The binder covers a helical surface on a bacterial HTH marR-type domain-containing protein, where small and aromatic side chains lie between charged ones. The binder, a 92-residue minibinder, lays its fourth helix along this surface.

Target sequence: MPHHNHPGLGELLRYVGELVERGAENHYKQMGLNYRARFTPVLRALQSGLQTVTEITAHSHLTQGAVSQTVAQMEAEGLIVRQRQDDGRKSLIVLTEHGRSLVETLGAHWAATFAVIESLEHDIGHPLRRVLEDAATALERQDFGARLTQIKQEQAS

Starting binder sequence: PTREDLIELSKKVENLREVEPEERKAPAREIAAEIERIAGDDPEIRALLEKLRAAIAEEGNPKRRYAILAATMEILFRVLFVANERLREANQ

Backbone model:
Amino acid sequence: MPHHNHPGLGELLRYVGELVERGAENHYKQMGLNYRARFTPVLRALQSGLQTVTEITAHSHLTQGAVSQTVAQMEAEGLIVRQRQDDGRKSLIVLTEHGRSLVETLGAHWAATFAVIESLEHDIGHPLRRVLEDAATALERQDFGARLTQIKQEQAS
Amino acid sequence: PTREDLIELSKKVENLREVEPEERKAPAREIAAEIERIAGDDPEIRALLEKLRAAIAEEGNPKRRYAILAATMEILFRVLFVANERLREANQ
């Protein structure tokens, strides 16, 4: 049971995220897959043809620091290598054979995760992912601080 | 499939996520036809297309209607994997 009577939105979002990620990780650990939920955004970005930390960051909801740390861990686990470009000294992130094999295996499991999330949404009666995507879009358009300013101005009228 | 085909397919699948589950059958049929056109003769993609078509054909079971997006996503991930392997082999 949660030990909070009235947790803030940020705390609730973090807790729900941990439940989803740990649930998936524990499931795949039992199957012998070293599935790390934090690798998924990087793996999908690489599958989509992105090759640099900057590109991956731009197409994720992660900071560049978090992406860099994840890439370093994936390199240490033999899933990727840094591949130098020619004269540009550009370092591209490339899947190893082990990494490509993992991505192939994970496709069905990523798809199953979509089904689990929709089943969860059915159980709670709310389209949770769509609501969160809409909230993110709205906050990117007008951030929380600007919304605070607006509300305070309305209260002063 | 070309890189542009993959981008367009990915966009169609993303748009499917915004469609109400009950209204996904028609756009999923369009996506299935596109996948069949661009994926060629990959036997695993054909098997996944049968799974998607079964989900589309399902009537009266509310829980099965959510399977359309998941089956479509599974095919997309397989198409992307196969296309990336072909591009890697071509670049040698």

All structures and binding outcomes here are computed, not measured. Each trial alters the working design, the best so far, and is judged against it.

Problem: The binder's M73, in helix 4, rests on the target's F114. Does M to F at position 73 improve or worsen predicted binding?

Solution: It improves it and is kept. The ring reaches the target's A111 as well as F114, probably filling this nonpolar patch more completely.

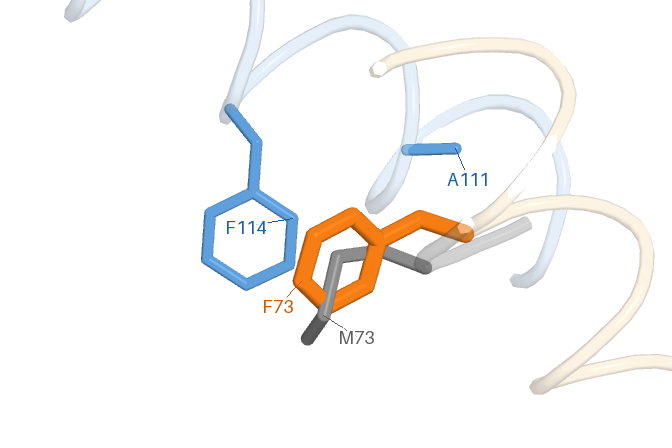
M to F at position 73 beside the target's A111 and F114, with the old side chain gray, the new one orange and target residues blue. Dashes in these pictures mark polar contacts in a single prediction; the text follows the consensus of the predictions, so the two can differ.

Problem: The binder's E44, in helix 3, sits near the target's similarly charged E104. What does E to K at position 44 do to predicted affinity?

Solution: It raises it, and the lysine stays. It has no steady contact in this model, so relief of charge repulsion is the likely reason.

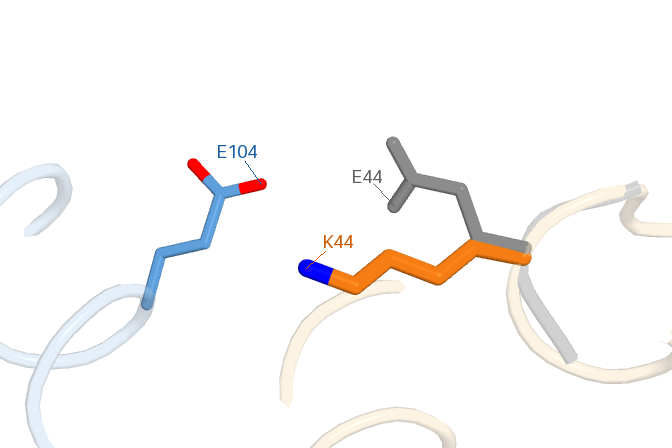
E to K at position 44, with the target's E104.

Problem: The binder's E85, in helix 4, forms a salt bridge with the target's R100. Does E to Y at position 85 compromise modelled binding?

Solution: Yes, severely. Tyrosine lies against R100, which loses its packing with the binder's R88. A neutral ring apparently cannot replace the charge pair.

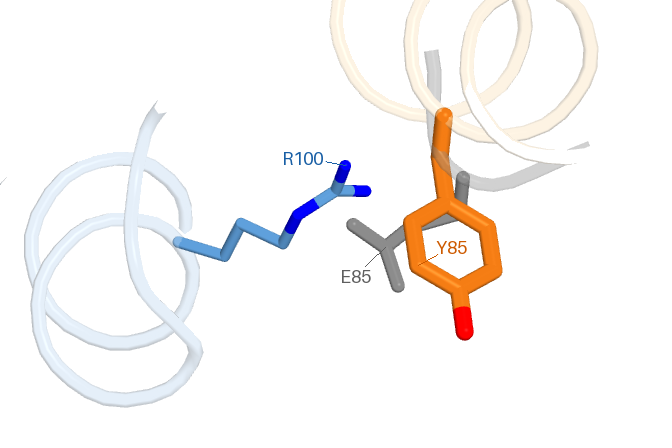
E to Y at position 85, with the target's R100.

Problem: The binder's R17, in helix 1, leans on the target's R129 despite their like charges. Evaluate R to Y at position 17: better binder, worse binder, or equivalent?

Solution: A much worse binder, by prediction. Tyrosine touches the target's F114 and R129 and removes a repulsion, so its contacts do not explain the decline.

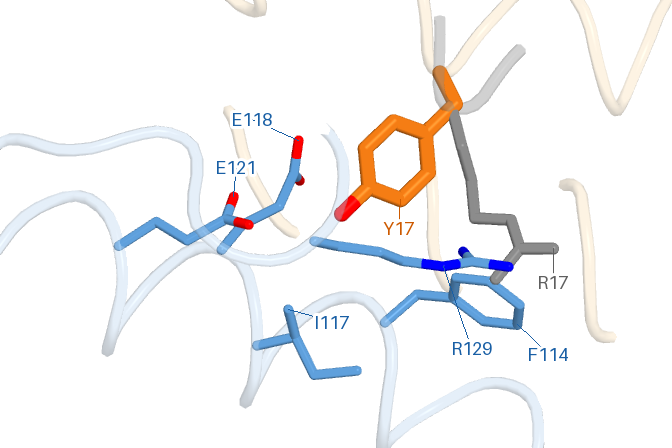
R to Y at position 17, with the target's F114, E118 and R129.

Problem: The binder's R88, late in helix 4, lies against the target's R100, another positive residue. Is R to Y at position 88 likely to strengthen binding?

Solution: No, it is predicted to be neutral, and arginine stays. Tyrosine also rests on R100, suggesting that charge matters little here.

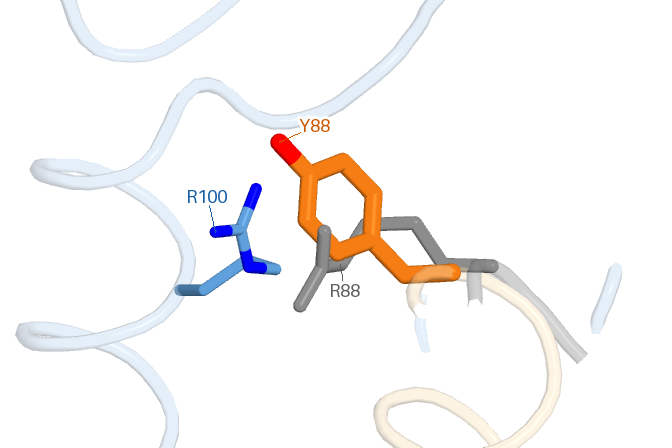
R to Y at position 88, with the target's R100.

Problem: The binder's R17 still adjoins the target's R129. Is predicted binding lost with R to K at position 17?

Solution: Yes, it declines. Lysine touches the target's F114 and R129 and nears its positive R44. Since tyrosine also does worse, arginine's particular shape and hydrogen-bonding capacity may matter.

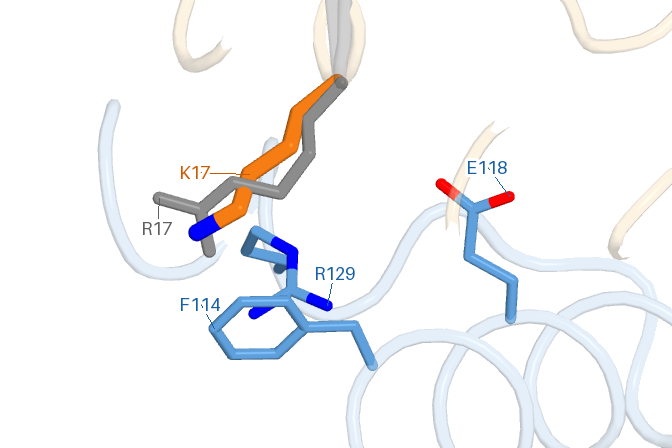
R to K at position 17, with the target's F114, E118 and R129.

Problem: The binder's E18, in helix 1, is near the target's negative E133. Does E to D at position 18 improve or worsen predicted binding?

Solution: Neither, so glutamate remains. The shorter aspartate has no steady contact, but its unchanged charge may be enough.

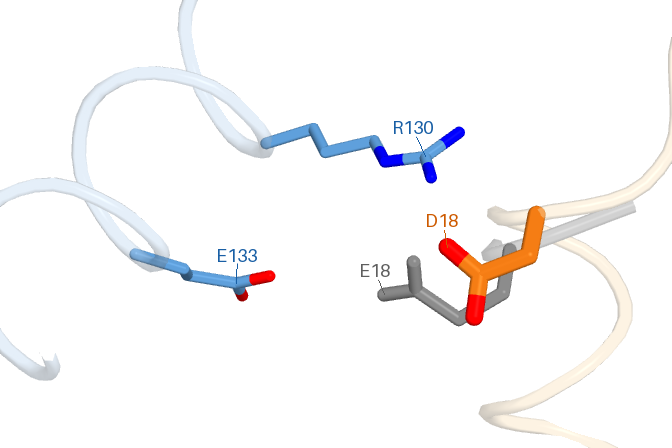
E to D at position 18, with the target's R130 and E133.

Problem: In helix 4, the binder's Y66 covers the target's A115, E118 and S119, while its R78 pairs with the target's E104. What do Y to A at position 66 and R to K at position 78 do to predicted affinity?

Solution: They lower it. Lysine keeps the salt bridge, but alanine touches only A115, and the binder's L69 leaves the target's F114. Lost packing is a plausible cause, though neither substitution is tried alone.

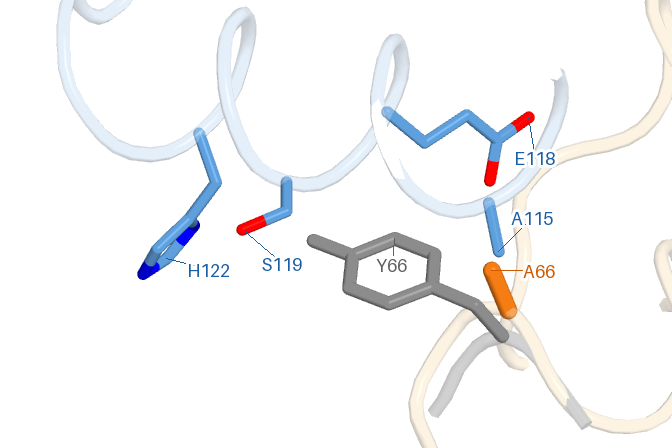
Y to A at position 66, with the target's A115, E118, S119 and H122.

Problem: In helix 4, the binder's E74 meets the target's A108, and its F81 lies across the target's R100 and E104. Do E to K at position 74 and F to M at position 81 compromise modelled binding?

Solution: Yes, greatly. The variant cannot be placed reliably on the target. The charge reversal, the missing ring or both could be responsible.

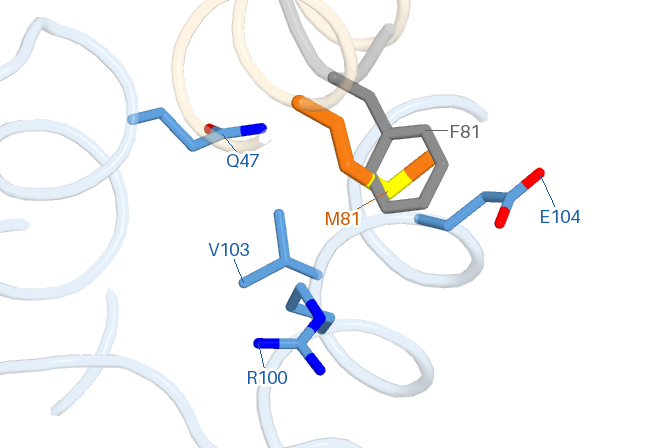
F to M at position 81, with the target's Q47, R100, V103 and E104.

Problem: The binder's F77, midway along helix 4, nestles against the target's G107, W110, A111 and F114, and its backbone hydrogen-bonds to the target's Q47. Evaluate F to W at position 77: better, worse, or equivalent?

Solution: Worse, in the prediction. Tryptophan keeps those contacts and adds the target's R44, but the binder's Y66, L69 and F73 each lose some packing. The larger ring may displace the helix.

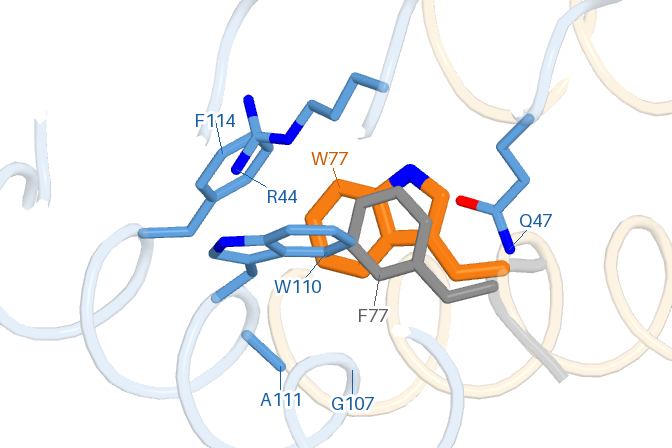
F to W at position 77, with the target's R44, Q47, G107, W110, A111 and F114.

Problem: The binder's R29, in helix 2, has no steady target contact, while its R78 forms a salt bridge with the target's E104. Are R to E at position 29 and R to M at position 78 likely to strengthen binding?

Solution: Yes, the prediction improves, and both join the working design. Glutamate stays clear of the target and methionine only grazes E104. These contacts explain little, and neither substitution can be credited alone.

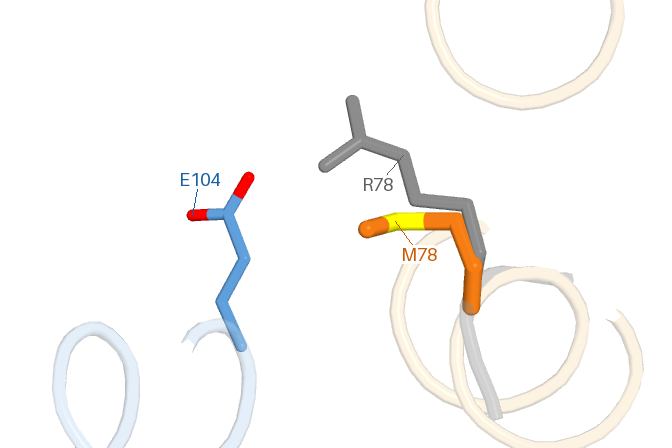
R to M at position 78, with the target's E104.

Problem: In helix 4, the binder's R65 brushes the target's H122, and its A70 skims the target's A111 and A115. Is predicted binding lost with R to K at position 65 and A to L at position 70?

Solution: Yes, it declines, although lysine hydrogen-bonds to H122 and leucine presses on the target's A111 and A112. Leucine might crowd the helices, but the pair's effects cannot be separated.

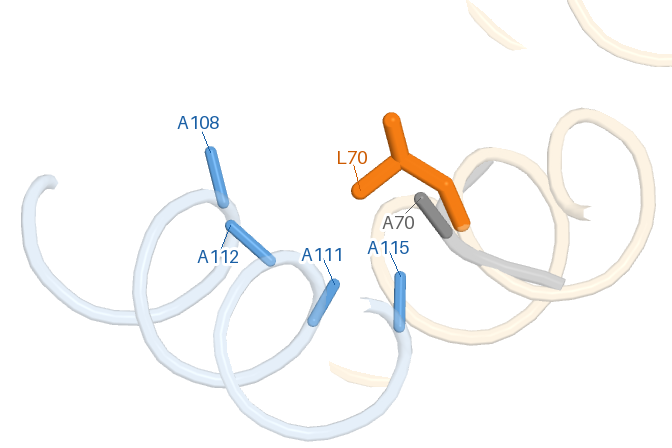
A to L at position 70, with the target's A108, A111, A112 and A115.

Problem: The binder's L80, in helix 4, sits against the target's Q47. Does L to H at position 80 improve or worsen predicted binding?

Solution: It worsens it sharply. Histidine hardly reaches Q47, and its flat, polar ring probably fits poorly where leucine is snug.

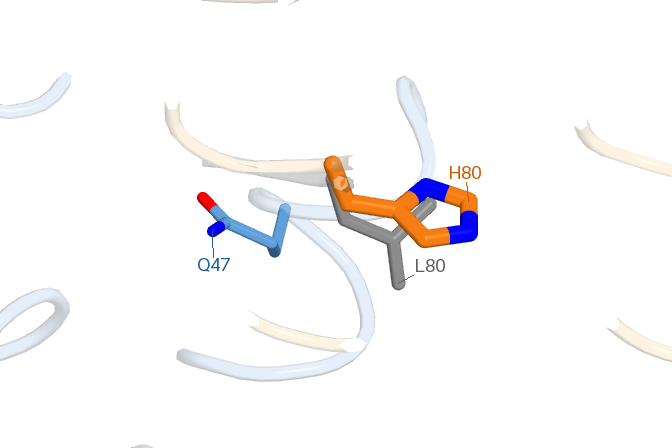
L to H at position 80, with the target's Q47.

Problem: The binder's K44 now forms a salt bridge with the target's E104. What does K to R at position 44 do to predicted affinity?

Solution: It lowers it. Arginine keeps that bridge, but the binder's E85 loses its own to the target's R100. The bulkier group may disturb this cluster of charges.

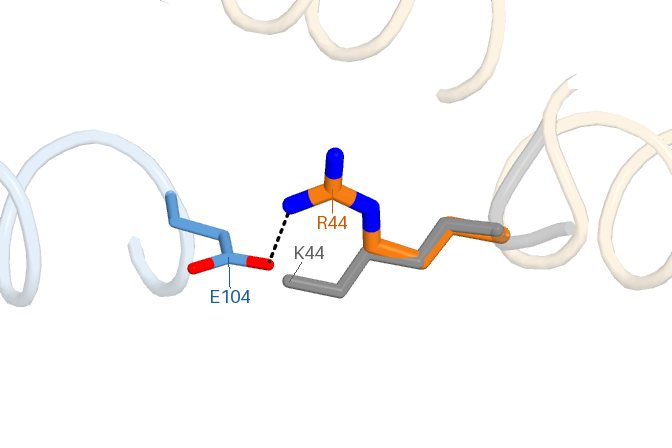
K to R at position 44, with the target's E104.

Problem: The binder's L87, late in helix 4, makes no lasting target contact. Does L to A at position 87 compromise modelled binding?

Solution: No, it roughly matches the working design, which keeps leucine. Alanine also sits outside the interface, presumably why little changes.

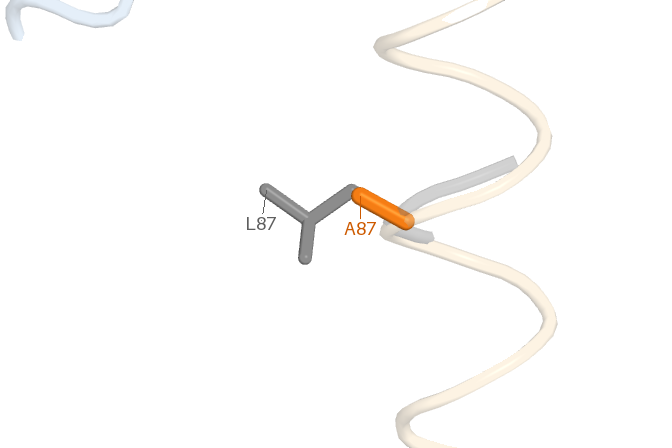
L to A at position 87, with no target residue close enough to draw.

Problem: The binder's F77 lies on the target's G107, W110 and F114 and hydrogen-bonds through its backbone to the target's Q47. Evaluate F to I at position 77: better, worse, or equivalent?

Solution: Far worse by prediction, with no dependable bound arrangement. Short, branched isoleucine probably cannot fill the space over the glycine. Given the tryptophan result, this site seems sized for phenylalanine.

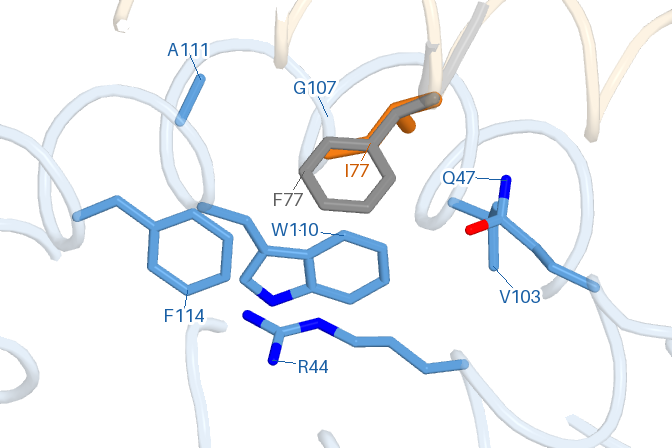
F to I at position 77, overlaid on the earlier design's pose, with the target's G107, W110 and F114.

Problem: The binder's E18, still near the target's E133, now forms salt bridges with the target's R129 and R130. Is E to I at position 18 likely to strengthen binding?

Solution: No, it is predicted to weaken it greatly. Isoleucine has no steady contact, but neither does the tolerated aspartate, so negative charge near these arginines is probably what counts.

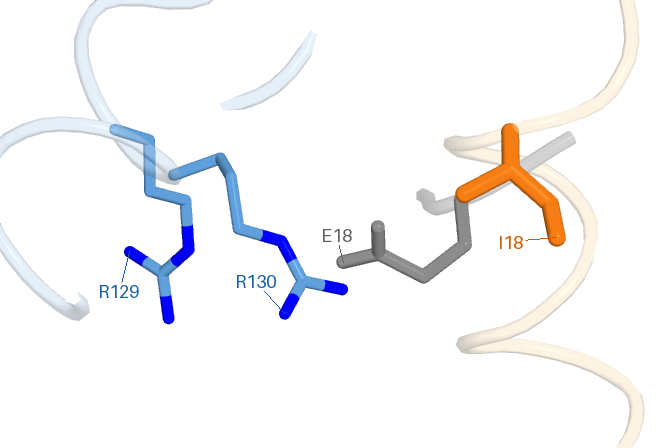
E to I at position 18, with the target's R129 and R130.

The best design carries M to F at position 73, E to K at position 44, R to E at position 29 and R to M at position 78. It is predicted to bind far better than the start, with a confidently modelled interface.

Final binder sequence: PTREDLIELSKKVENLREVEPEERKAPAEEIAAEIERIAGDDPKIRALLEKLRAAIAEEGNPKRRYAILAATFEILFMVLFVANERLREANQ

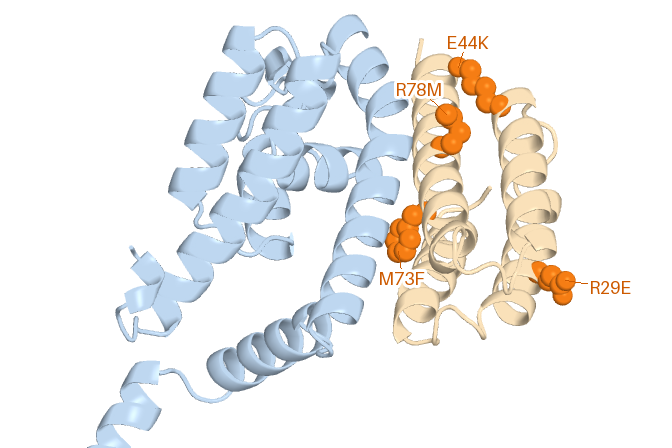
The final complex, with the target pale blue, the binder pale orange and side chains that differ from the start as orange spheres.

On this target, the predictions favor a closely fitted nonpolar center: phenylalanine at binder positions 73 and 77 over the target's G107, W110, A111 and F114, and leucine at binder position 80 against the target's Q47. Paired substitutions more tentatively support keeping the binder's Y66, A70, E74 and F81.

Around that center, they favor binder lysine at 44 facing the target's E104, glutamate at 85 facing its R100, an acid at 18 near its R129 and R130, and arginine at 17. Binder positions 87 and 88 look more tolerant. The predictions disfavor removing those acids, resizing the side chain at 77, putting histidine at 80, and treating lysine and arginine as interchangeable.